User: The target is the bacterial TrpR-like protein YerC/YecD: MLKPRQSSCQNLYQALLSMRTPEEISRFCRDLLSKHEIDELSRRWQVACMLAKKIPYTEIERETGLSSATIAKISHWLKRGLGGYKLAIKRLKDKNY

The starting antibody Fv is: VH: QVQLLESGAVLARPGTSVKISCKASGFNLLAASIHWVKQRPGQGLEWIGGNTLYIDLAMYDPKFQGRVTITADTSTSTVFMELSSLRSEDTAVYYCARQYNYSLAYWGQGTLVTVSS VL: DIQMTQSPSSLSASVGDRVTITCKASQDIGEYLSWYQQKPEKAPKSLIYYADHLQDGVPSRFSGSGSGTDYTLTISSLQPEDFATYYCLQTSSSVLTFGGGTKVEIK

In silico complex, binder last:
């Protein structure tokens, strides 16, 4: 059994899990993060999704404005991270709209 | 240069369906979010729905839910909007638009759909 | 759904006038607001994104401002080519909402 993370992050994770709608998440994130930080996180998520679709780096740079170095870091985490990007991508594909 | 080229005008009967195309050039459609916007004669702009292709996410205005489907064929770089159970109030110009920087930055020329009995 | 109330619905102005158009959102939209110009029988044209960022090729007489729920498009000195209908759009929600439009007419 893995030890629960007792770090300063645990209360944040619980707050995120308490949100029920995209509107609630938006309000929380706008309070918590600057506009620049929200934009950067949104672009990093966009990059992860594009990489999962095998879109070339040059096109990802054009669409997101992120450097190839940043794209490579995100690619590393997509392939060899803790599986968080893969989990989120899979769950979004499984939703009905 | 980014371009969106829509299919030609359509004359349709009530109760039938129409499928409009929007051919994209100058960008990778799979990396994009494409939206459809309705404008009745003399009226304002009304969002119908959109498809964010790199996450396979389609969203629709509830007023159109169940009658509209937005699809894409990335091999031909084309997005489609199909509207079923046509009514007289569906007579309008239909625009496709590409989202960039959280705005509809690029627009097609519009497709006139006329529904007449 | 986020409602966008755009005012005025129409206005008459002369070349050289300062024109101000407002959009009010039913909730905080975090500057995810854009402005569009539409001339008769033409597709809309993007003017401003992120509330105050000028789209490439748009003249500097156009400007945007605002935050939270209240947003403004300003034309500092109206030109003949600016007679058109203007729309705001919120993109804060996954369901997008246009304002009702403002028709700017020649006096």
């Amino acid at each position: 059994m893995l030890k629960p993370r007792q770090s300063s992050c645990q209360n944040l994770y619980q707050a995120l899990l308490s949100m029920r709608t995209p509107e609630e998440i938006s309000r929380f994130c706008r309070d918590l993060l600057s506009k620049h930080e929200i934009d950067e996180l949104s672009r990093r998520w966009q990059v992860a999704c594009m990489l999962a679709k095998k879109i070339p780096y040059t096109e990802i740079e054009r669409e997101t404005g992120l450097s190839s170095a940043t794209i490579a870091k995100i690619s590393h985490w997509l392939k060899r991270g803790l599986g968080g990007y893969k989990l989120a991508i899979k769950r979004l594909k499984d939703k009905n709209y | 240069q980014v371009q969106l080229l829509e299919s030609g005008a359509v004359l349709a009967r009530p109760g039938t369906s129409v499928k409009i195309s929007c051919k994209a050039s100058g960008f990778n459609l799979l990396a994009a979010s494409i939206h459809w916007v309705k404008q009745r004669p003399g009226q304002g702009l009304e969002w119908i729905g959109g498809n964010t292709l790199y996450i396979d996410l389609a969203m629709y205005d509830p007023k159109f839910q169940g009658r509209v489907t937005i699809t894409a064929d990335t091999s031909t770089s084309t997005v489609f909007m199909e509207l079923s159970s046509l009514r007289s109030e569906d007579t309008a110009v239909y625009y496709c638009a590409r989202q960039y920087n959280y705005s509809l930055a690029y627009w097609g020329q519009g497709t006139l759909v006329t529904v007449s009995s | 759904d986020i409602q966008m109330t755009q005012s005025p619905s129409s206005l008459s102005a002369s070349v050289g006038d300062r024109v101000t158009i407002t959009c009010k959102a039913s909730q905080d939209i975090g500057e995810y607001l854009s402005w569009y110009q539409q001339k008769p029988e033409k597709a809309p044209k993007s003017l401003i994104y992120y509330a105050d960022h000028l789209q490439d090729g748009v003249p500097s007489r156009f400007s945007g401002s605002g935050s939270g729920t209240d947003y403004t498009l300003t034309i500092s000195s109206l030109q003949p080519e600016d007679f058109a209908t203007y729309y705001c759009l919120q993109t804060s929600s996954s369901v997008l909402t246009f304002g009702g439009g403002t028709k700017v007419e020649i006096k």

Reply: All structures and binding effects here are computational predictions, not laboratory measurements.

User: Numbering sequentially along the binder's heavy (H:) and light (L:) chains, will the target be bound less tightly after H:L30→A, L:G30→W and L:T91→I?

Reply: No, about equally tightly in the predictions. H:A30 gives up most of the leucine's packing against target K53 and I55, while L:W30 adds packing on target R30, S34, K35 and I38. Position L:91 has no lasting contact either way. Gains and losses may cancel. The starting design remains the reference, meaning the best so far.

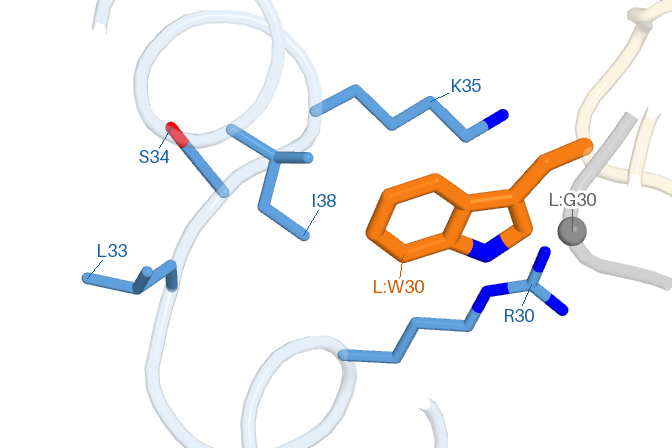
L:G30→W beside target R30, S34, K35 and I38, with the old side chain gray, the new one orange and target residues blue. Here and below, any dashes link polar atoms that lie close in one sampled model; the text counts only contacts that most of the models share.

User: What's the predicted binding outcome of H:N28→L with L:Y32→R?

Reply: An improvement, and this variant becomes the reference. H:L28 loses the asparagine's hydrogen bond to target E59 but still lies against it, and adds hydrophobic contact with target I55. Where L:Y32 only grazes target I38, the positive arginine forms a salt bridge with target D39. Either mutation could be responsible.

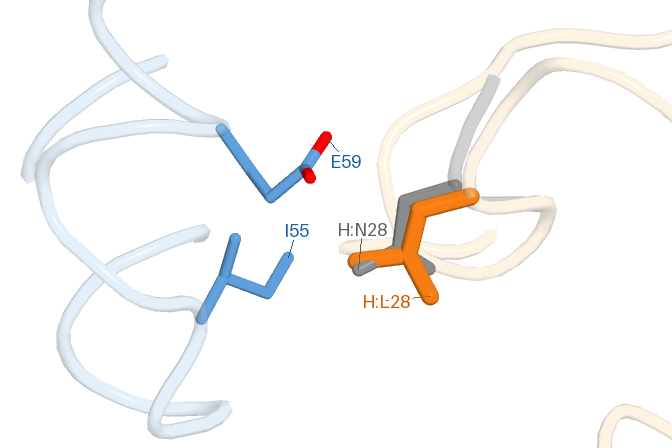
H:N28→L beside target I55 and E59.

User: Is the interaction likely to be reinforced by H:Y54→W, H:Y100→H and L:E31→D?

Reply: Yes, it is predicted to be reinforced, and all three carry forward. H:W54 covers target Q46, C49 and M50 as tyrosine does, H:H100 loosens contact with target E63, and L:D31 retains the salt bridge to target K35. The larger tryptophan ring may fit better, but the contacts don't explain the gain.

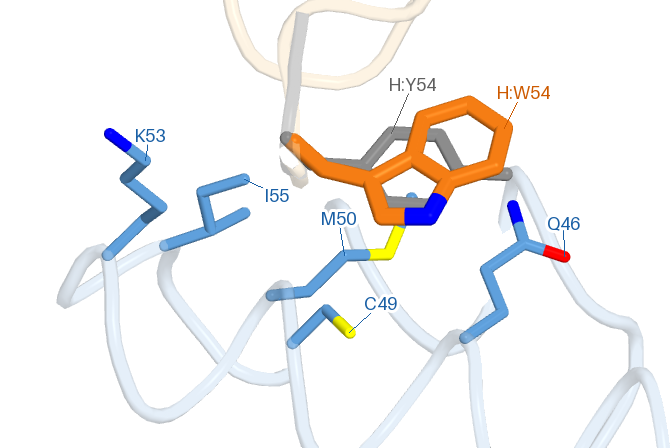
H:Y54→W beside target Q46, C49 and M50.

User: Will the target be bound less tightly after H:L57→I and H:R98→K?

Reply: No, more tightly, as modelled, so both join the reference. H:I57 rests against target Y97, whereas leucine has no consistent partner, and H:K98 preserves the salt bridge to target E63. Elsewhere, L:S92 gains a hydrogen bond to target R30, and H:Y102 loses packing on target D39. The new contacts may outweigh that loss.

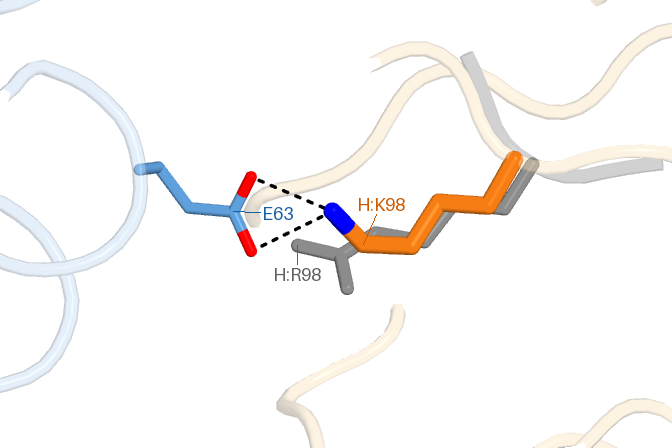
H:R98→K beside target E63.

User: What's the binding outcome of H:W54→F with L:Y50→S?

Reply: A predicted reduction, so the reference stands. H:F54 touches the same target residues as tryptophan, but the short L:S50 loses the tyrosine's hydrogen bond and packing with target D39. That loss is a plausible cause, though the smaller ring at H:54 may contribute.

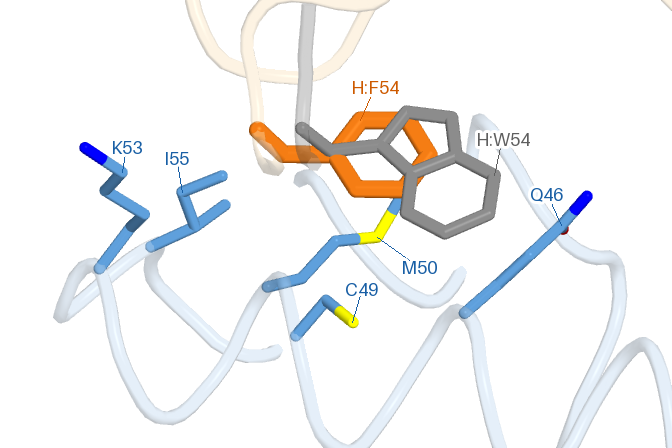
H:W54→F beside target Q46, C49 and M50.

User: Are H:L28→A and H:W54→S likely to reinforce the interaction?

Reply: No, it is predicted to be severely undermined, and neither is kept. The reference side chains cover target I55, E59, Q46, C49 and M50. Shrinking both probably removes too much nonpolar surface, but the variant cannot be placed reliably on the target, so its contacts are unknown.

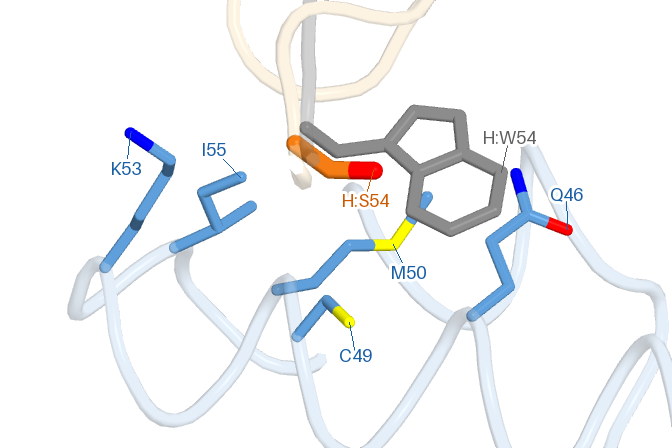
H:W54→S shown with target Q46, C49 and M50.

User: Will the target be held less tightly after H:L28→E and L:D28→E?

Reply: Yes, less tightly by prediction, so both are dropped. H:E28 loses contact with target I55 and sets a negative charge against target E59, which probably repels it. L:E28 exchanges a backbone hydrogen bond to target R30 for a salt bridge, while L:Y50 loses its hydrogen bond to target D39.

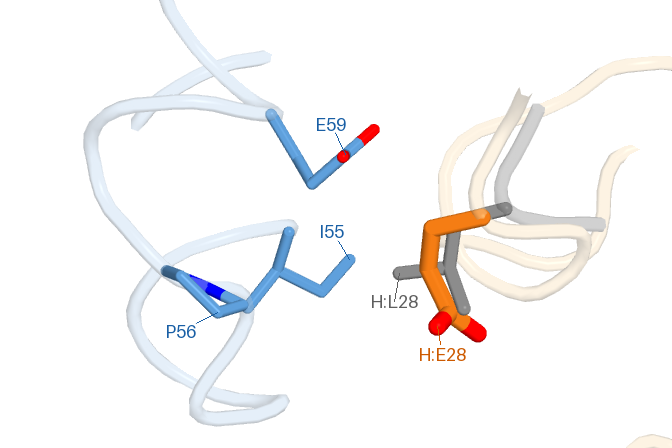
H:L28→E beside target I55, P56 and E59.

User: What happens to binding with H:F27→K and H:Y102→K?

Reply: A large predicted reduction, leaving the reference unchanged. H:F27 only brushes target R62 and E63, as H:Y102 does target D39 and S42. No trustworthy arrangement emerges for the variant, so contacts cannot explain the drop. The aromatic rings may help shape their own loops.

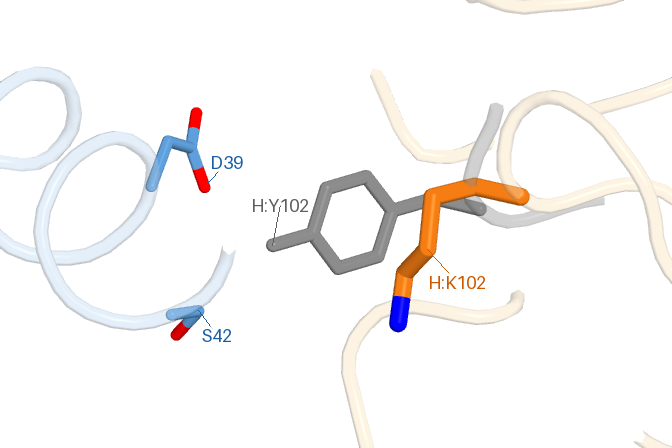
H:Y102→K shown with target D39 and S42.

User: Is the interaction likely to be reinforced by H:D56→Y and H:Y102→N?

Reply: No, it is expected to weaken, and the reference stays. H:Y56 hydrogen-bonds to target K53 and touches target K93 and Y97, but the aspartate's salt bridge to K53 disappears. H:N102 loses the tyrosine's faint contacts, and the bond from L:Y50 to target D39 also goes. Extra packing apparently fails to compensate.

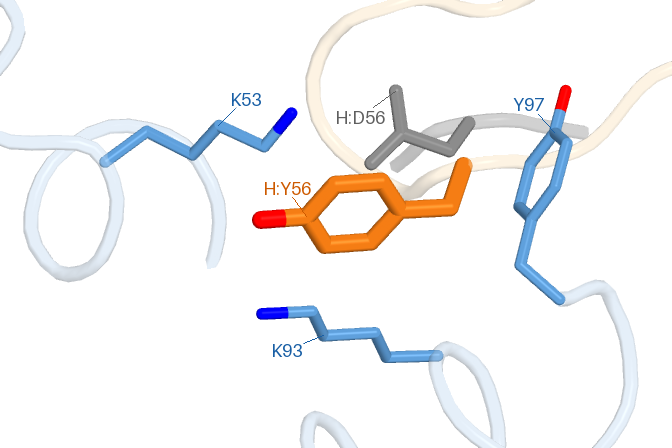
H:D56→Y beside target K53, K93 and Y97.

User: Will binding be looser after H:A31→M, H:Y102→R and L:Y50→M?

Reply: Yes, far looser in the predictions, and none is retained. The variant's binding position is too uncertain to assign contacts. Methionine may crowd the spot where H:A31 meets target I55, and L:M50 lacks the tyrosine hydroxyl for bonding to target D39. Losing the H:Y102 ring could also matter.

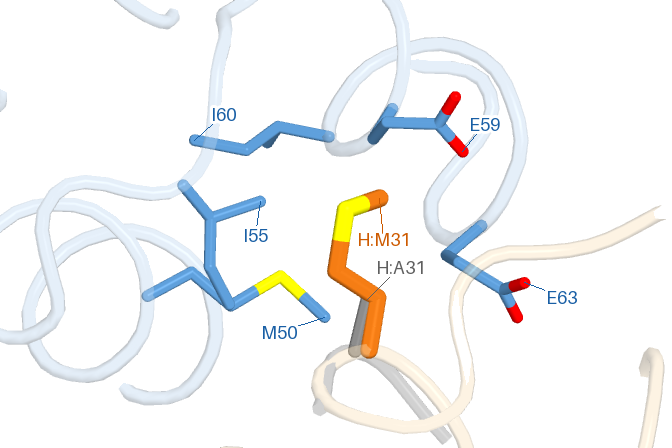
H:A31→M, overlaid on the reference pose, with target M50, I55, E59, I60 and E63.

User: What's the binding outcome of H:D56→E with L:S92→N?

Reply: No meaningful shift is predicted, so the reference holds. H:E56 maintains the salt bridge to target K53, suggesting that either acid can serve. L:N92 loses the serine's hydrogen bond to target R30 and merely skims target S26.

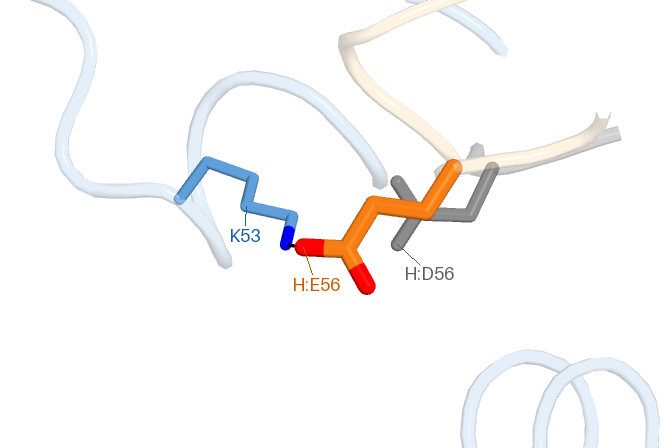
H:D56→E beside target K53.

User: Are H:F27→L, H:D56→T and L:G30→D likely to strengthen the interaction?

Reply: No, the modelled interaction weakens, and the variant is set aside. H:T56 replaces the salt bridge to target K53 with a hydrogen bond, adding a backbone bond to target N96. H:L27 stays peripheral, and L:D30 settles against target K35. The missing charge pair may matter, although it isn't tested alone.

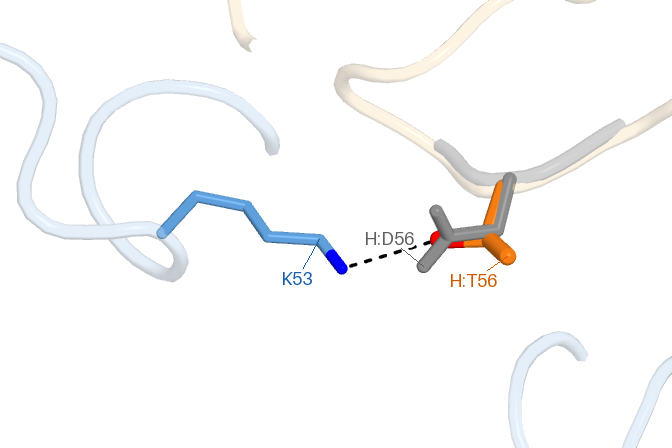
H:D56→T beside target K53.

User: Will the target be bound less tightly after H:W54→Y and H:K98→Q?

Reply: Yes, less tightly, as computed, so neither carries forward. Neutral H:Q98 cannot keep the salt bridge and hardly reaches target E63. H:Y54 retains the tryptophan's partners, but H:I57 loses contact with target Y97. Both the lost charge and the smaller ring could contribute.

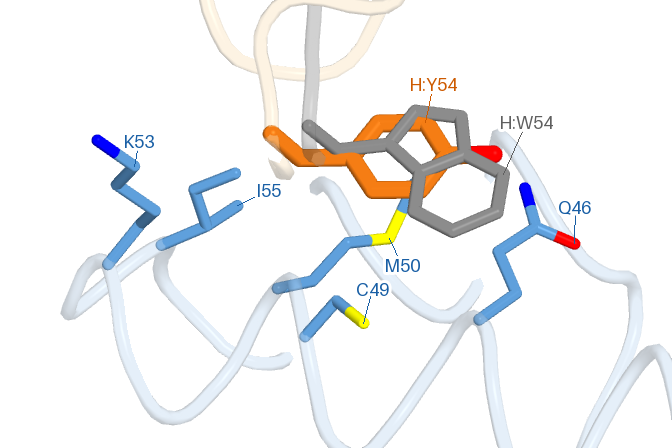
H:W54→Y beside target Q46, C49 and M50.

User: How does binding fare with H:K98→R and L:R32→Y?

Reply: It is predicted to fall, so the reference remains. H:R98 still pairs with target E63, but L:Y32 gives up the salt bridge to target D39. Hydrogen bonds from L:D28 and L:S92 to target R30 vanish too. This fits a preference for positive charge at L:32, without isolating it.

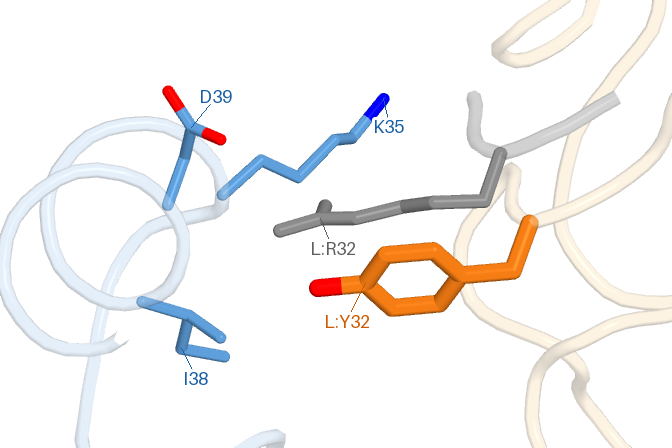
L:R32→Y beside target K35, I38 and D39.

User: Is the interaction likely to be reinforced by H:L28→T and H:I57→R?

Reply: No, it is predicted to be undermined, and both are discarded. H:T28 keeps contact with target E59 but loses target I55. H:R57 adds a hydrogen bond to target Y97, while light-chain hydrogen bonds to target R30 disappear. Reduced hydrophobic packing may again be part of the cost.

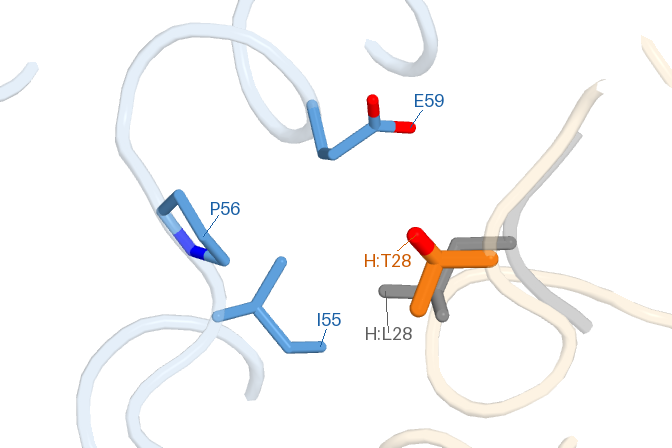
H:L28→T beside target I55, P56 and E59.

User: Will the target be bound less tightly after L:T91→I and L:S92→E?

Reply: No, more tightly by prediction, making this the reference. L:E92 turns the serine's hydrogen bond to target R30 into a salt bridge, and H:Y102 regains packing on target D39. These gains seem to outweigh positive L:R32 now lying near target R30. L:I91 makes no stable target contact, though it could act indirectly.

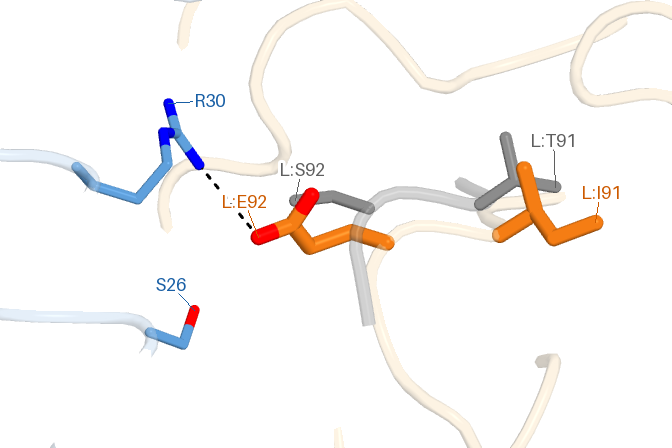
L:S92→E and L:T91→I shown with target S26 and R30.

User: Which design is best overall?

Reply: That latest reference, predicted to bind far better than the start, with a confidently modelled interface: VH: QVQLLESGAVLARPGTSVKISCKASGFLLLAASIHWVKQRPGQGLEWIGGNTLWIDIAMYDPKFQGRVTITADTSTSTVFMELSSLRSEDTAVYYCAKQHNYSLAYWGQGTLVTVSS VL: DIQMTQSPSSLSASVGDRVTITCKASQDIGDRLSWYQQKPEKAPKSLIYYADHLQDGVPSRFSGSGSGTDYTLTISSLQPEDFATYYCLQIESSVLTFGGGTKVEIK

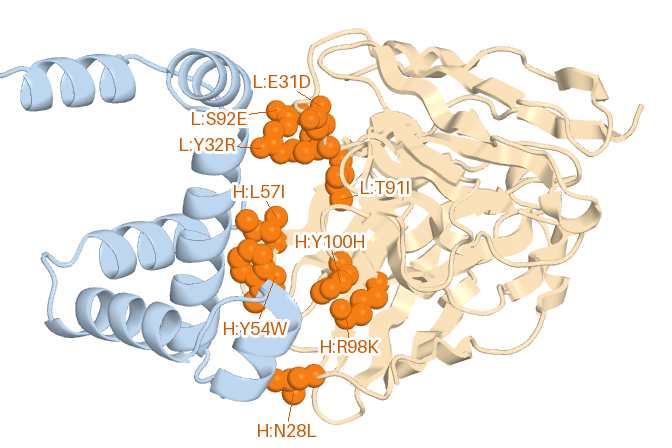
The whole final complex, with the target pale blue, the binder pale orange and side chains that differ from the start as orange spheres.

User: What does this target want from a binder?

Reply: The predictions favor hydrophobic packing supported by matched charges, although mutations come in groups, so individual roles are inferred. Leucine at H:28, alongside H:L30 and the small H:A31, covers target I55. Tryptophan at H:54 spans target Q46, C49 and M50, with H:I55 against target W45 and C49.

Favored designs place acids at H:56, L:31 and L:92, facing target K53, K35 and R30 respectively, with L:D28 also engaging R30. Positive side chains at H:98 and L:32 meet target E63 and D39, and tyrosines at L:50 and H:102 hydrogen-bond to that same D39.

The predictions disfavor small or polar residues at H:28, a smaller side chain at H:54, neutral ones at H:56, H:98 or L:32, and combinations that remove the rings of H:F27, H:Y102 or L:Y50.